Side-chain requirements of a minibinder for chorismate mutase

The starting design, a helical minibinder of 94 residues, lay with its second helix across a chorismate mutase from Bacillota, with helices 1 and 4 adding flanking contacts. All structures and outcomes described here were computational predictions, and none was measured experimentally.

Target sequence: MNDLESIRKEIDKVDKEIITLFEKRMDLVKYVVDYKIKNNMKVLDSSRENLIIEKNKNLLQNKEYSQYLEDFFKSLMDISKDIQEKILKENINE

Starting design: SREEEIREARRQIREHLPEVEVQPLDDSASIIDLLTNLVIIVKAAKIIAEADKELLREIIRVLERINARNRRLGGDPRVREAVEAAIRKVEGLL

Folding the sequences together gives this model.
């Protein structure tokens, strides 16, 4: 089916799933930061980021997407760091 | 007990203060580690506030050295804002 409307509806469905997983991921990031603050633990540095990205690229079935997936996870990790910084700054000022 | 809280707070400061003084400031992960240590140090400082004013002054001296080092490295505003907030919080306990 080449109906553009039908294709757009399928993209909308995929986007809803992405949003759900994005919220879940962000909640987990916040939970980890809160846990580490409560236990006086260092927030883990990102020296493992490249290892995580390579692991995730190996999960791809379509290797054509490999570089796009890498860029995607780099962006997610940057967003996660912004949220971590915000939480930590709030804890300093409290 | 109050004495146990003070003893633990001193331990946290002595564990984390040397780390924060030498913390790399050149990437987001290193900045997150710095912010984490600052949260721990400020939290502990509030517990010892009436018991150990000299340790509070030592914390401020270290934080001032971090601020000076940040200026030499380009003056990242994330670091400056967090360190200055921590200094104000600890100064307010004196």
């Amino acid at each position: 089916m080449n109906d553009l409307e039908s294709i757009r509806k399928e993209i909308d469905k995929v986007d809803k799933e992405i949003i759900t997983l994005f919220e879940k991921r962000m909640d987990l990031v916040k939970y980890v930061v809160d846990y580490k603050i409560k236990n006086n633990m260092k927030v883990l540095d990102s020296s493992r980021e490249n290892l995580i990205i390579e692991k995730n690229k190996n999960l791809l079935q379509n290797k054509e997407y490999s570089q796009y997936l890498e860029d995607f996870f780099k962006s997610l990790m940057d967003i996660s760091k912004d949220i971590q910084e915000k939480i930590l700054k709030e804890n300093i000022n409290e | 007990s109050r004495e146990e809280e003070i003893r633990e707070a001193r331990r946290q400061i002595r564990e984390h203060l040397p780390e924060v003084e030498v913390q790399p400031l050149d990437d987001s992960a290193s900045i997150i580690d710095l912010l984490t240590n600052l949260v721990i140090i400020v939290k502990a400082a509030k517990i010892i506030a009436e018991a150990d004013k000299e340790l509070l002054r030592e914390i401020i001296r270290v934080l001032e050295r971090i601020n000076a080092r940040n200026r030499r490295l380009g003056g990242d505003p994330r670091v400056r804002e967090a360190v200055e907030a921590a200094i104000r919080k600890v100064e307010g306990l004196l």

On helix 2, Ile32, Leu35, Leu38 and Val39 covered a surface that included the target's nonpolar Ile37, Leu88 and Ile92. The binder's Lys43 hydrogen-bonded to target Asn40 and the Ile37 backbone, while its Glu19 and Arg78 formed salt bridges with target Lys42 and Glu85, respectively. Each mutant was made from, and compared with, the best design so far, termed the template. Mutations were retained only if the mutant ranked higher.

Ile32→Ser replaced a side chain packed against target Lys81, Gln84 and Glu85. The mutant ranked lower and could not be placed with confidence. Serine was probably too small and polar to cover the aliphatic stems of those residues.

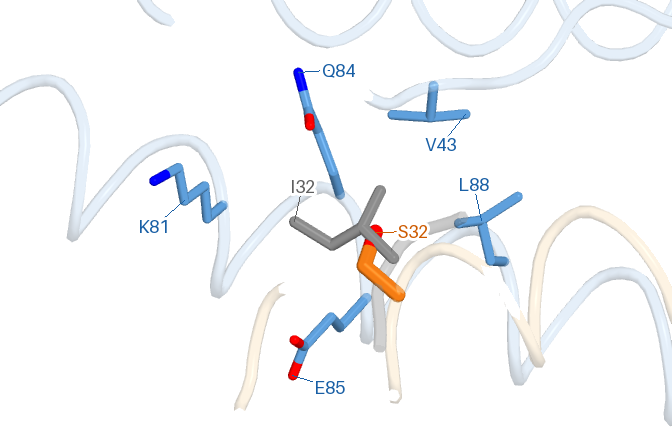
Ile32→Ser near target Lys81, Gln84 and Glu85, with the old side chain gray, the new one orange and target residues blue. Here and below, any dashes link polar atoms that lie close in one sampled model; the text goes by what most predictions agree on, which may be fewer bonds.

Glu19→Gln + Ile32→Arg + Asn37→Ile altered the same isoleucine, together with a salt bridge and a marginal contact to target Lys42. Predicted affinity fell, and no reliable pose emerged. Arginine near target Lys81 may have been unfavorable, although its effect was not isolated.

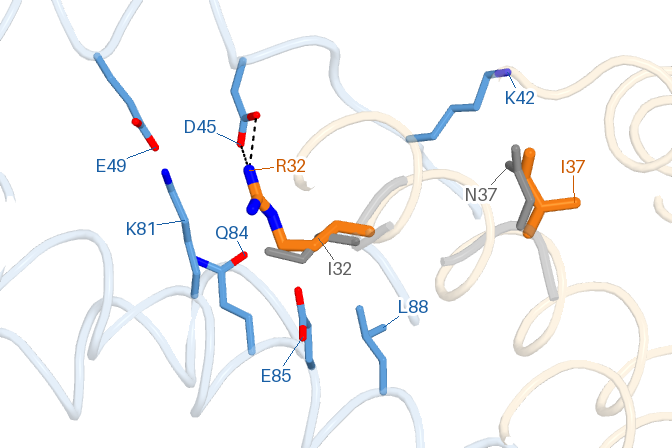
Ile32→Arg + Asn37→Ile with target Lys42, Lys81, Gln84 and Glu85.

In Leu35→Phe + Ala44→Leu + Lys46→Arg, the leucine had rested on target Glu85 and Leu88, the alanine had lacked a steady partner, and the lysine had bonded to the target's Glu94 backbone. This mutant ranked higher and became the template. Phe35 additionally reached target Lys89, Leu44 grazed target Asn40, and Arg46 kept the backbone bond. The binder's Gln12 and His16 also gained hydrogen bonds to target Asn40, and its Ile40 met target Ile37. Fuller packing plausibly helped, but no single mutation could be credited.

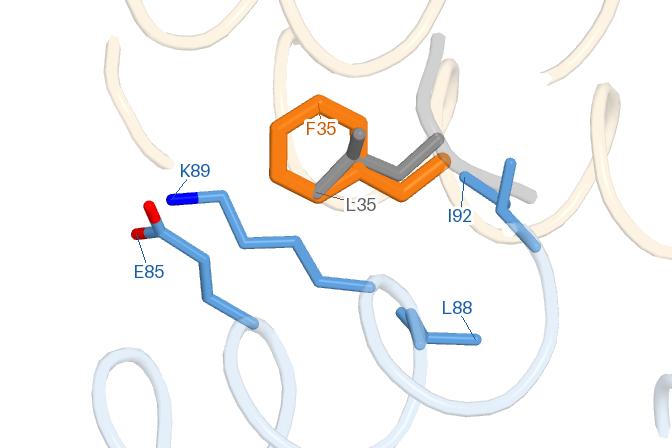
Leu35→Phe beside target Glu85, Leu88 and Lys89.

Glu15→Gln + Leu44→Lys changed a salt-bridge partner of target Lys42 and the leucine bordering target Asn40. The pair ranked lower. Both new residues made only faint contact, and the binder's His16 bond and some helix 2 packing disappeared. Losing the charge pair was one likely cost.

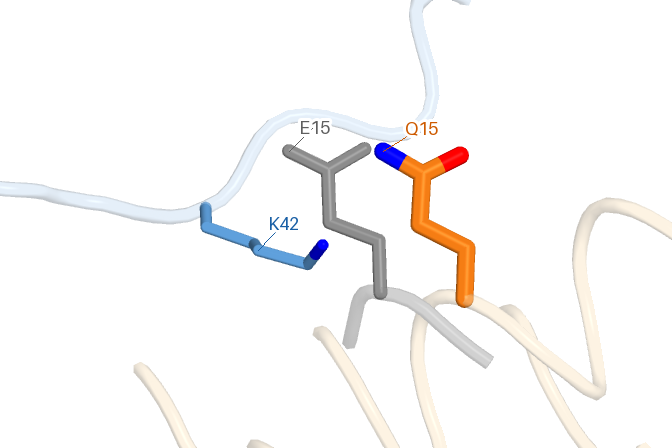
Glu15→Gln beside target Lys42.

Ser30→Asn + Ile32→Leu + Glu81→Asp exchanged the packed isoleucine for its isomer and altered light contacts with target Ser46 and Lys89. Predicted affinity fell. Leu32 added target Leu88 to its contacts, but both light contacts vanished, as did the binder's Arg46 bond and its Ile40 packing on target Ile37. These losses may have outweighed the gain.

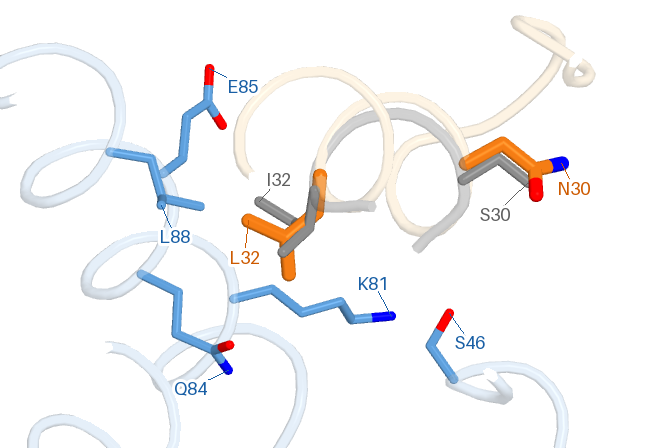
Ser30→Asn + Ile32→Leu with target Ser46, Lys81, Gln84, Glu85 and Leu88.

Val39→Glu introduced a carboxylate where valine sat among target Ile37, Leu88, Asn91 and Ile92. The mutant ranked far lower, with no dependable pose. Burying a charge in this largely hydrophobic patch presumably carried a heavy desolvation penalty.

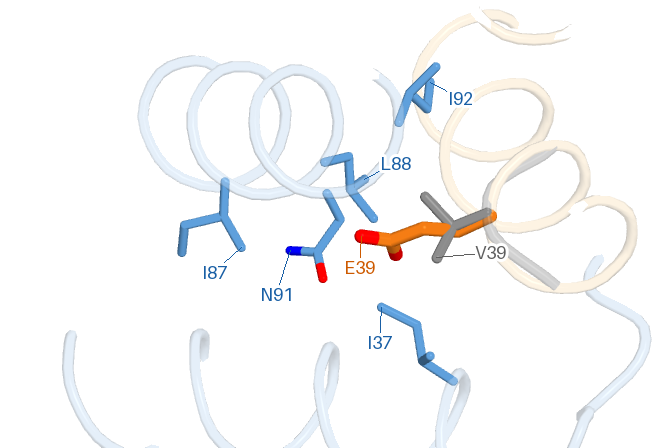
Val39→Glu, overlaid on the template's pose, among target Ile37, Leu88, Asn91 and Ile92.

Ile32→Val + Asn37→Asp + Ala85→Ile shortened the isoleucine and replaced two peripheral residues, one brushing target Met41 and Val43, the other target Ile92 and Asn93. It ranked below the template. Val32 kept its partners and Ile85 packed more closely, while the binder's Lys89 lost a bond to the target's Glu94 backbone. The contacts gave no clear explanation.

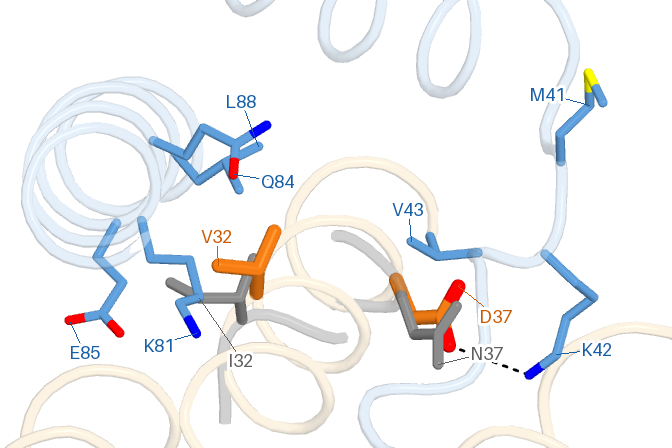
Ile32→Val + Asn37→Asp with target Met41, Val43, Lys81, Gln84 and Glu85.

Ile32→Gln + Phe35→Leu changed two neighbors lying along the target helix from Lys81 to Lys89. Predicted affinity fell sharply, and the binder's placement became uncertain. Since the starting design had accommodated Leu35, the polar glutamine was the likelier source of that uncertainty.

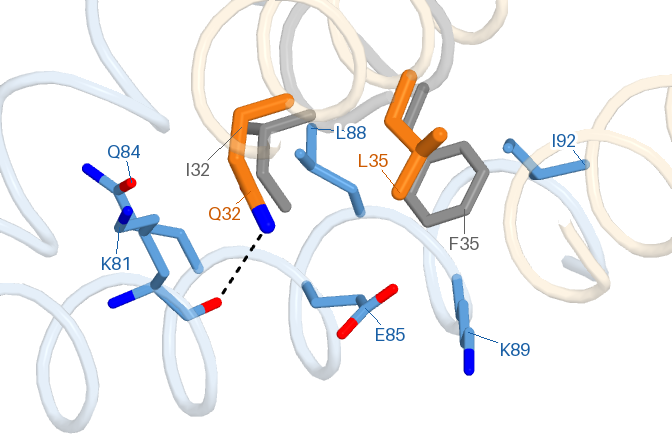
Ile32→Gln + Phe35→Leu along target Lys81, Gln84, Glu85, Leu88 and Lys89.

Ser28→Glu lengthened a residue that just reached target Lys81. The result was a lower rank. Glu28 packed against that lysine but also approached target Glu85, suggesting that repulsion between the carboxylates outweighed the added contact.

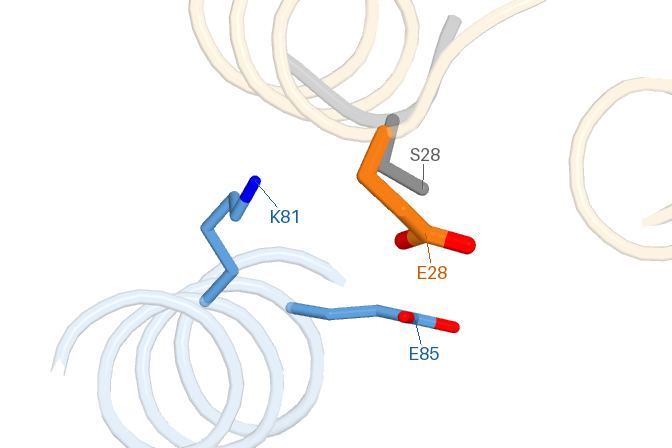
Ser28→Glu near target Lys81 and Glu85.

Ala82→Phe enlarged a helix 4 residue in glancing contact with target Ile92. Predicted affinity rose greatly, making this mutant the template. The ring lay against target Leu88, Lys89 and Ile92, and the binder's Val42 and Ala85 also settled onto that isoleucine. Although helix 2 gave up some contacts, the ring apparently buried hydrophobic surface that alanine could not reach.

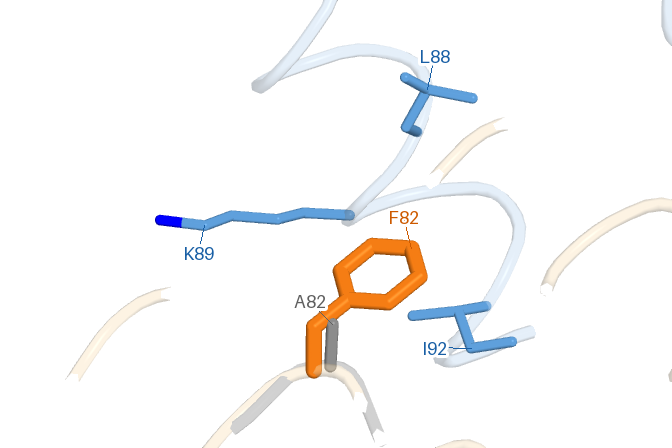
Ala82→Phe with target Leu88, Lys89 and Ile92.

Glu15→Tyr + Ile32→Ala replaced the glutamate paired with target Lys42 and the isoleucine on target Lys81, Gln84 and Glu85. The mutant ranked far lower. Tyr15 preserved packing without the salt bridge, and Ala32 scarcely reached the target. Both losses probably contributed.

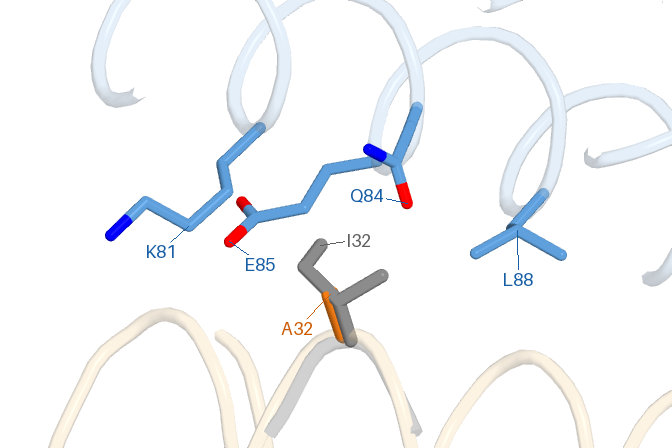
Ile32→Ala opposite target Lys81, Gln84, Glu85 and Leu88.

Glu15→Ala + Ile40→Asp altered that same glutamate and an isoleucine resting on target Ile37 and Asn40. A steep fall in predicted affinity followed, and no pose was trustworthy. Removing a charge pair while placing an acid against nonpolar surface could account for this.

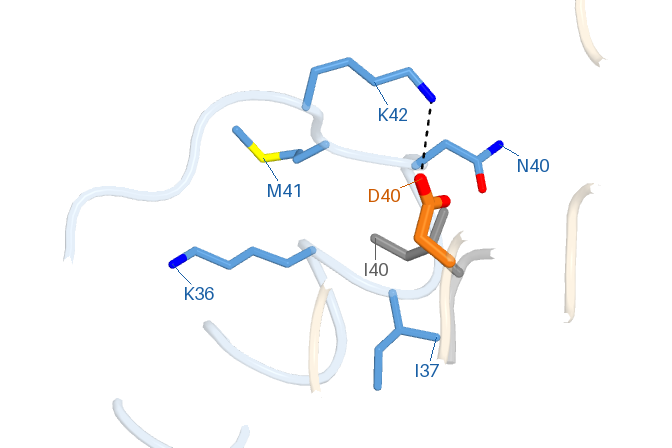
Ile40→Asp near target Ile37 and Asn40.

Ile32→Phe + Ile40→Val + Lys89→Arg changed both interfacial isoleucines and a lysine contacting target Asn93 and Glu94. This combination ranked far lower. Arg89 made new backbone hydrogen bonds, but Phe32 missed target Gln84, Val40 missed target Ile37, and the binder's Phe35 and Arg78 lost their contacts with target Glu85. The bulky new ring may have disturbed its neighbors.

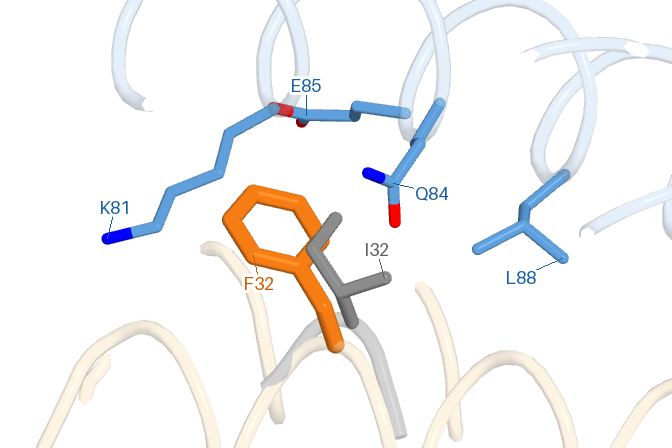
Ile32→Phe with target Lys81, Gln84, Glu85 and Leu88.

Gln12→Arg + Gln23→Arg + Phe82→Leu replaced a hydrogen-bond partner of target Asn40, a loop residue skimming target Val43, and the ring on target Leu88, Lys89 and Ile92. Predicted affinity fell. Arg12 lacked the hydrogen bond and Leu82 no longer covered target Leu88. Either loss might have offset the contacts gained elsewhere.

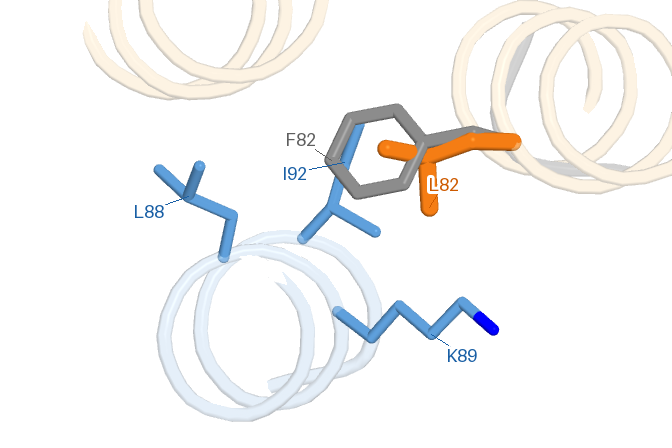
Phe82→Leu beside target Leu88, Lys89 and Ile92.

Ala86→Tyr placed a ring where a methyl group met target Ile92. The mutant ranked lower. Tyrosine kept that contact and bonded to the target's Asn91 backbone, but the binder's Val39 and Val42 came away from target Ile92, which suggested crowding.

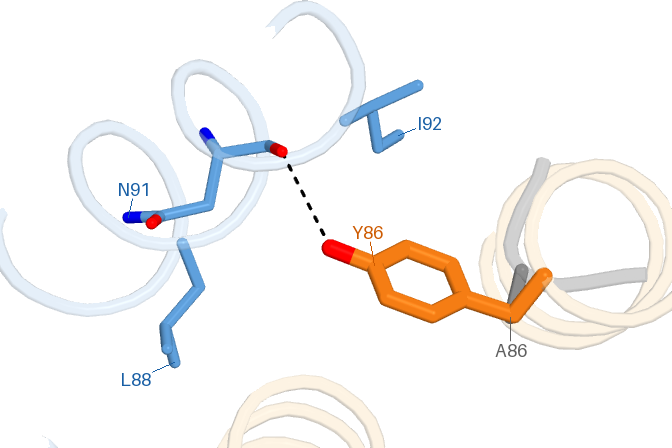
Ala86→Tyr near target Leu88, Asn91 and Ile92.

Ile32→Lys + Lys89→Arg changed the residues facing target Lys81, Gln84 and Glu85 and the target's C-terminus, respectively. It ranked lower than the template. Arg89 retained the backbone bond to target Glu94, whereas Lys32 packed only on target Gln84 and lay near target Lys36, a probable source of repulsion.

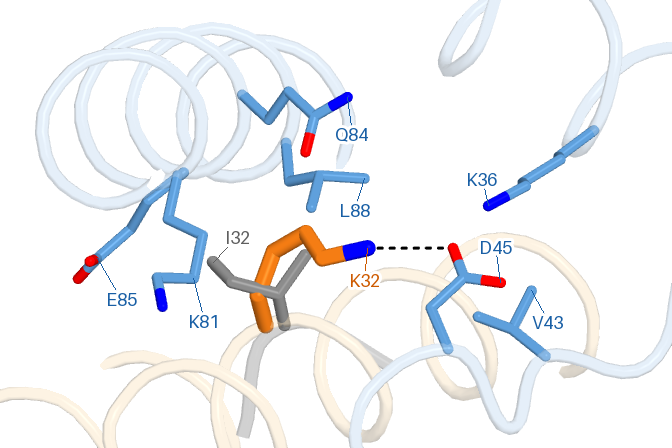
Ile32→Lys with target Lys36, Lys81, Gln84 and Glu85.

Glu19→Leu + Asn37→Gly replaced a glutamate that by then had no steady contact and an asparagine lying against target Val43. Predicted affinity rose, and both mutations were kept. Leu19 packed against target Lys42, while the binder's Gln23 took up contact with target Val43 as its Gly37 and Asp33 receded. Leucine may have covered the lysine's aliphatic stem, though the two mutations were not tested separately.

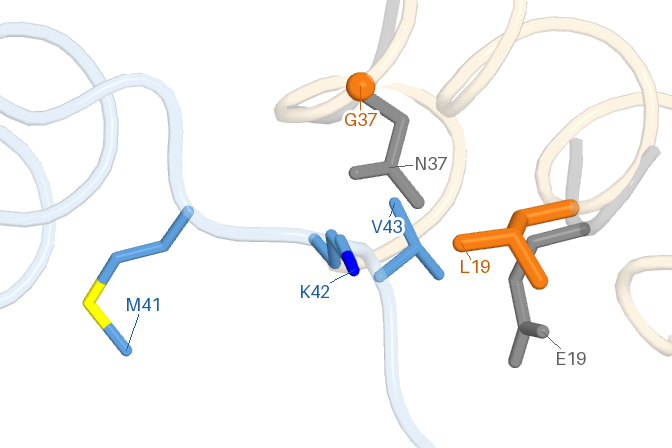
Glu19→Leu + Asn37→Gly with target Met41, Lys42 and Val43.

This mutant was the best design overall, ranking far higher than the start and having a confidently predicted interface. It carried Glu19→Leu + Leu35→Phe + Asn37→Gly + Ala44→Leu + Lys46→Arg + Ala82→Phe.

Final design: SREEEIREARRQIREHLPLVEVQPLDDSASIIDLFTGLVIIVKLARIIAEADKELLREIIRVLERINARNRRLGGDPRVREFVEAAIRKVEGLL

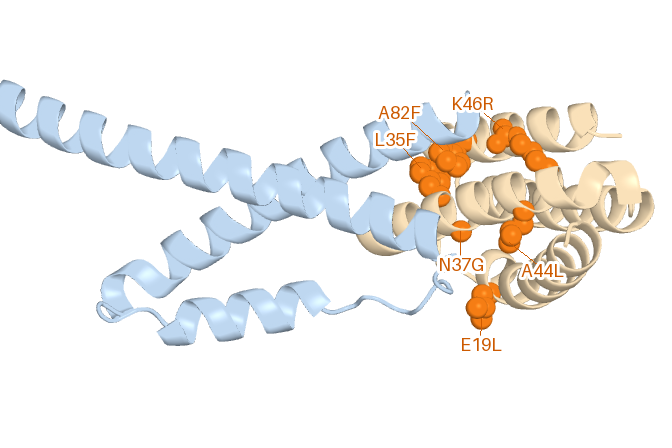
The final complex, with the target pale blue, the binder pale orange and side chains that differ from the start shown as orange spheres.

The predictions favored a hydrophobic core against target Ile37, Leu88 and Ile92, supplied by the binder's Phe35, Val39, Ile40 and Phe82, with the clearest gain coming from the aromatic ring at position 82. Binder position 32 appeared to need isoleucine: every mutant that replaced it ranked lower, although only serine was tested alone. Around this core, the favored designs met target Asn40 with hydrogen bonds from Gln12, His16 and Lys43, target Glu85 with the basic Arg78, and target Lys42 with the acidic Glu15 and nonpolar Leu19. On the binder, the predictions argued against charge at positions 32, 39 and 40, glutamate at 28, a bulky ring at 86 and loss of the acid at 15.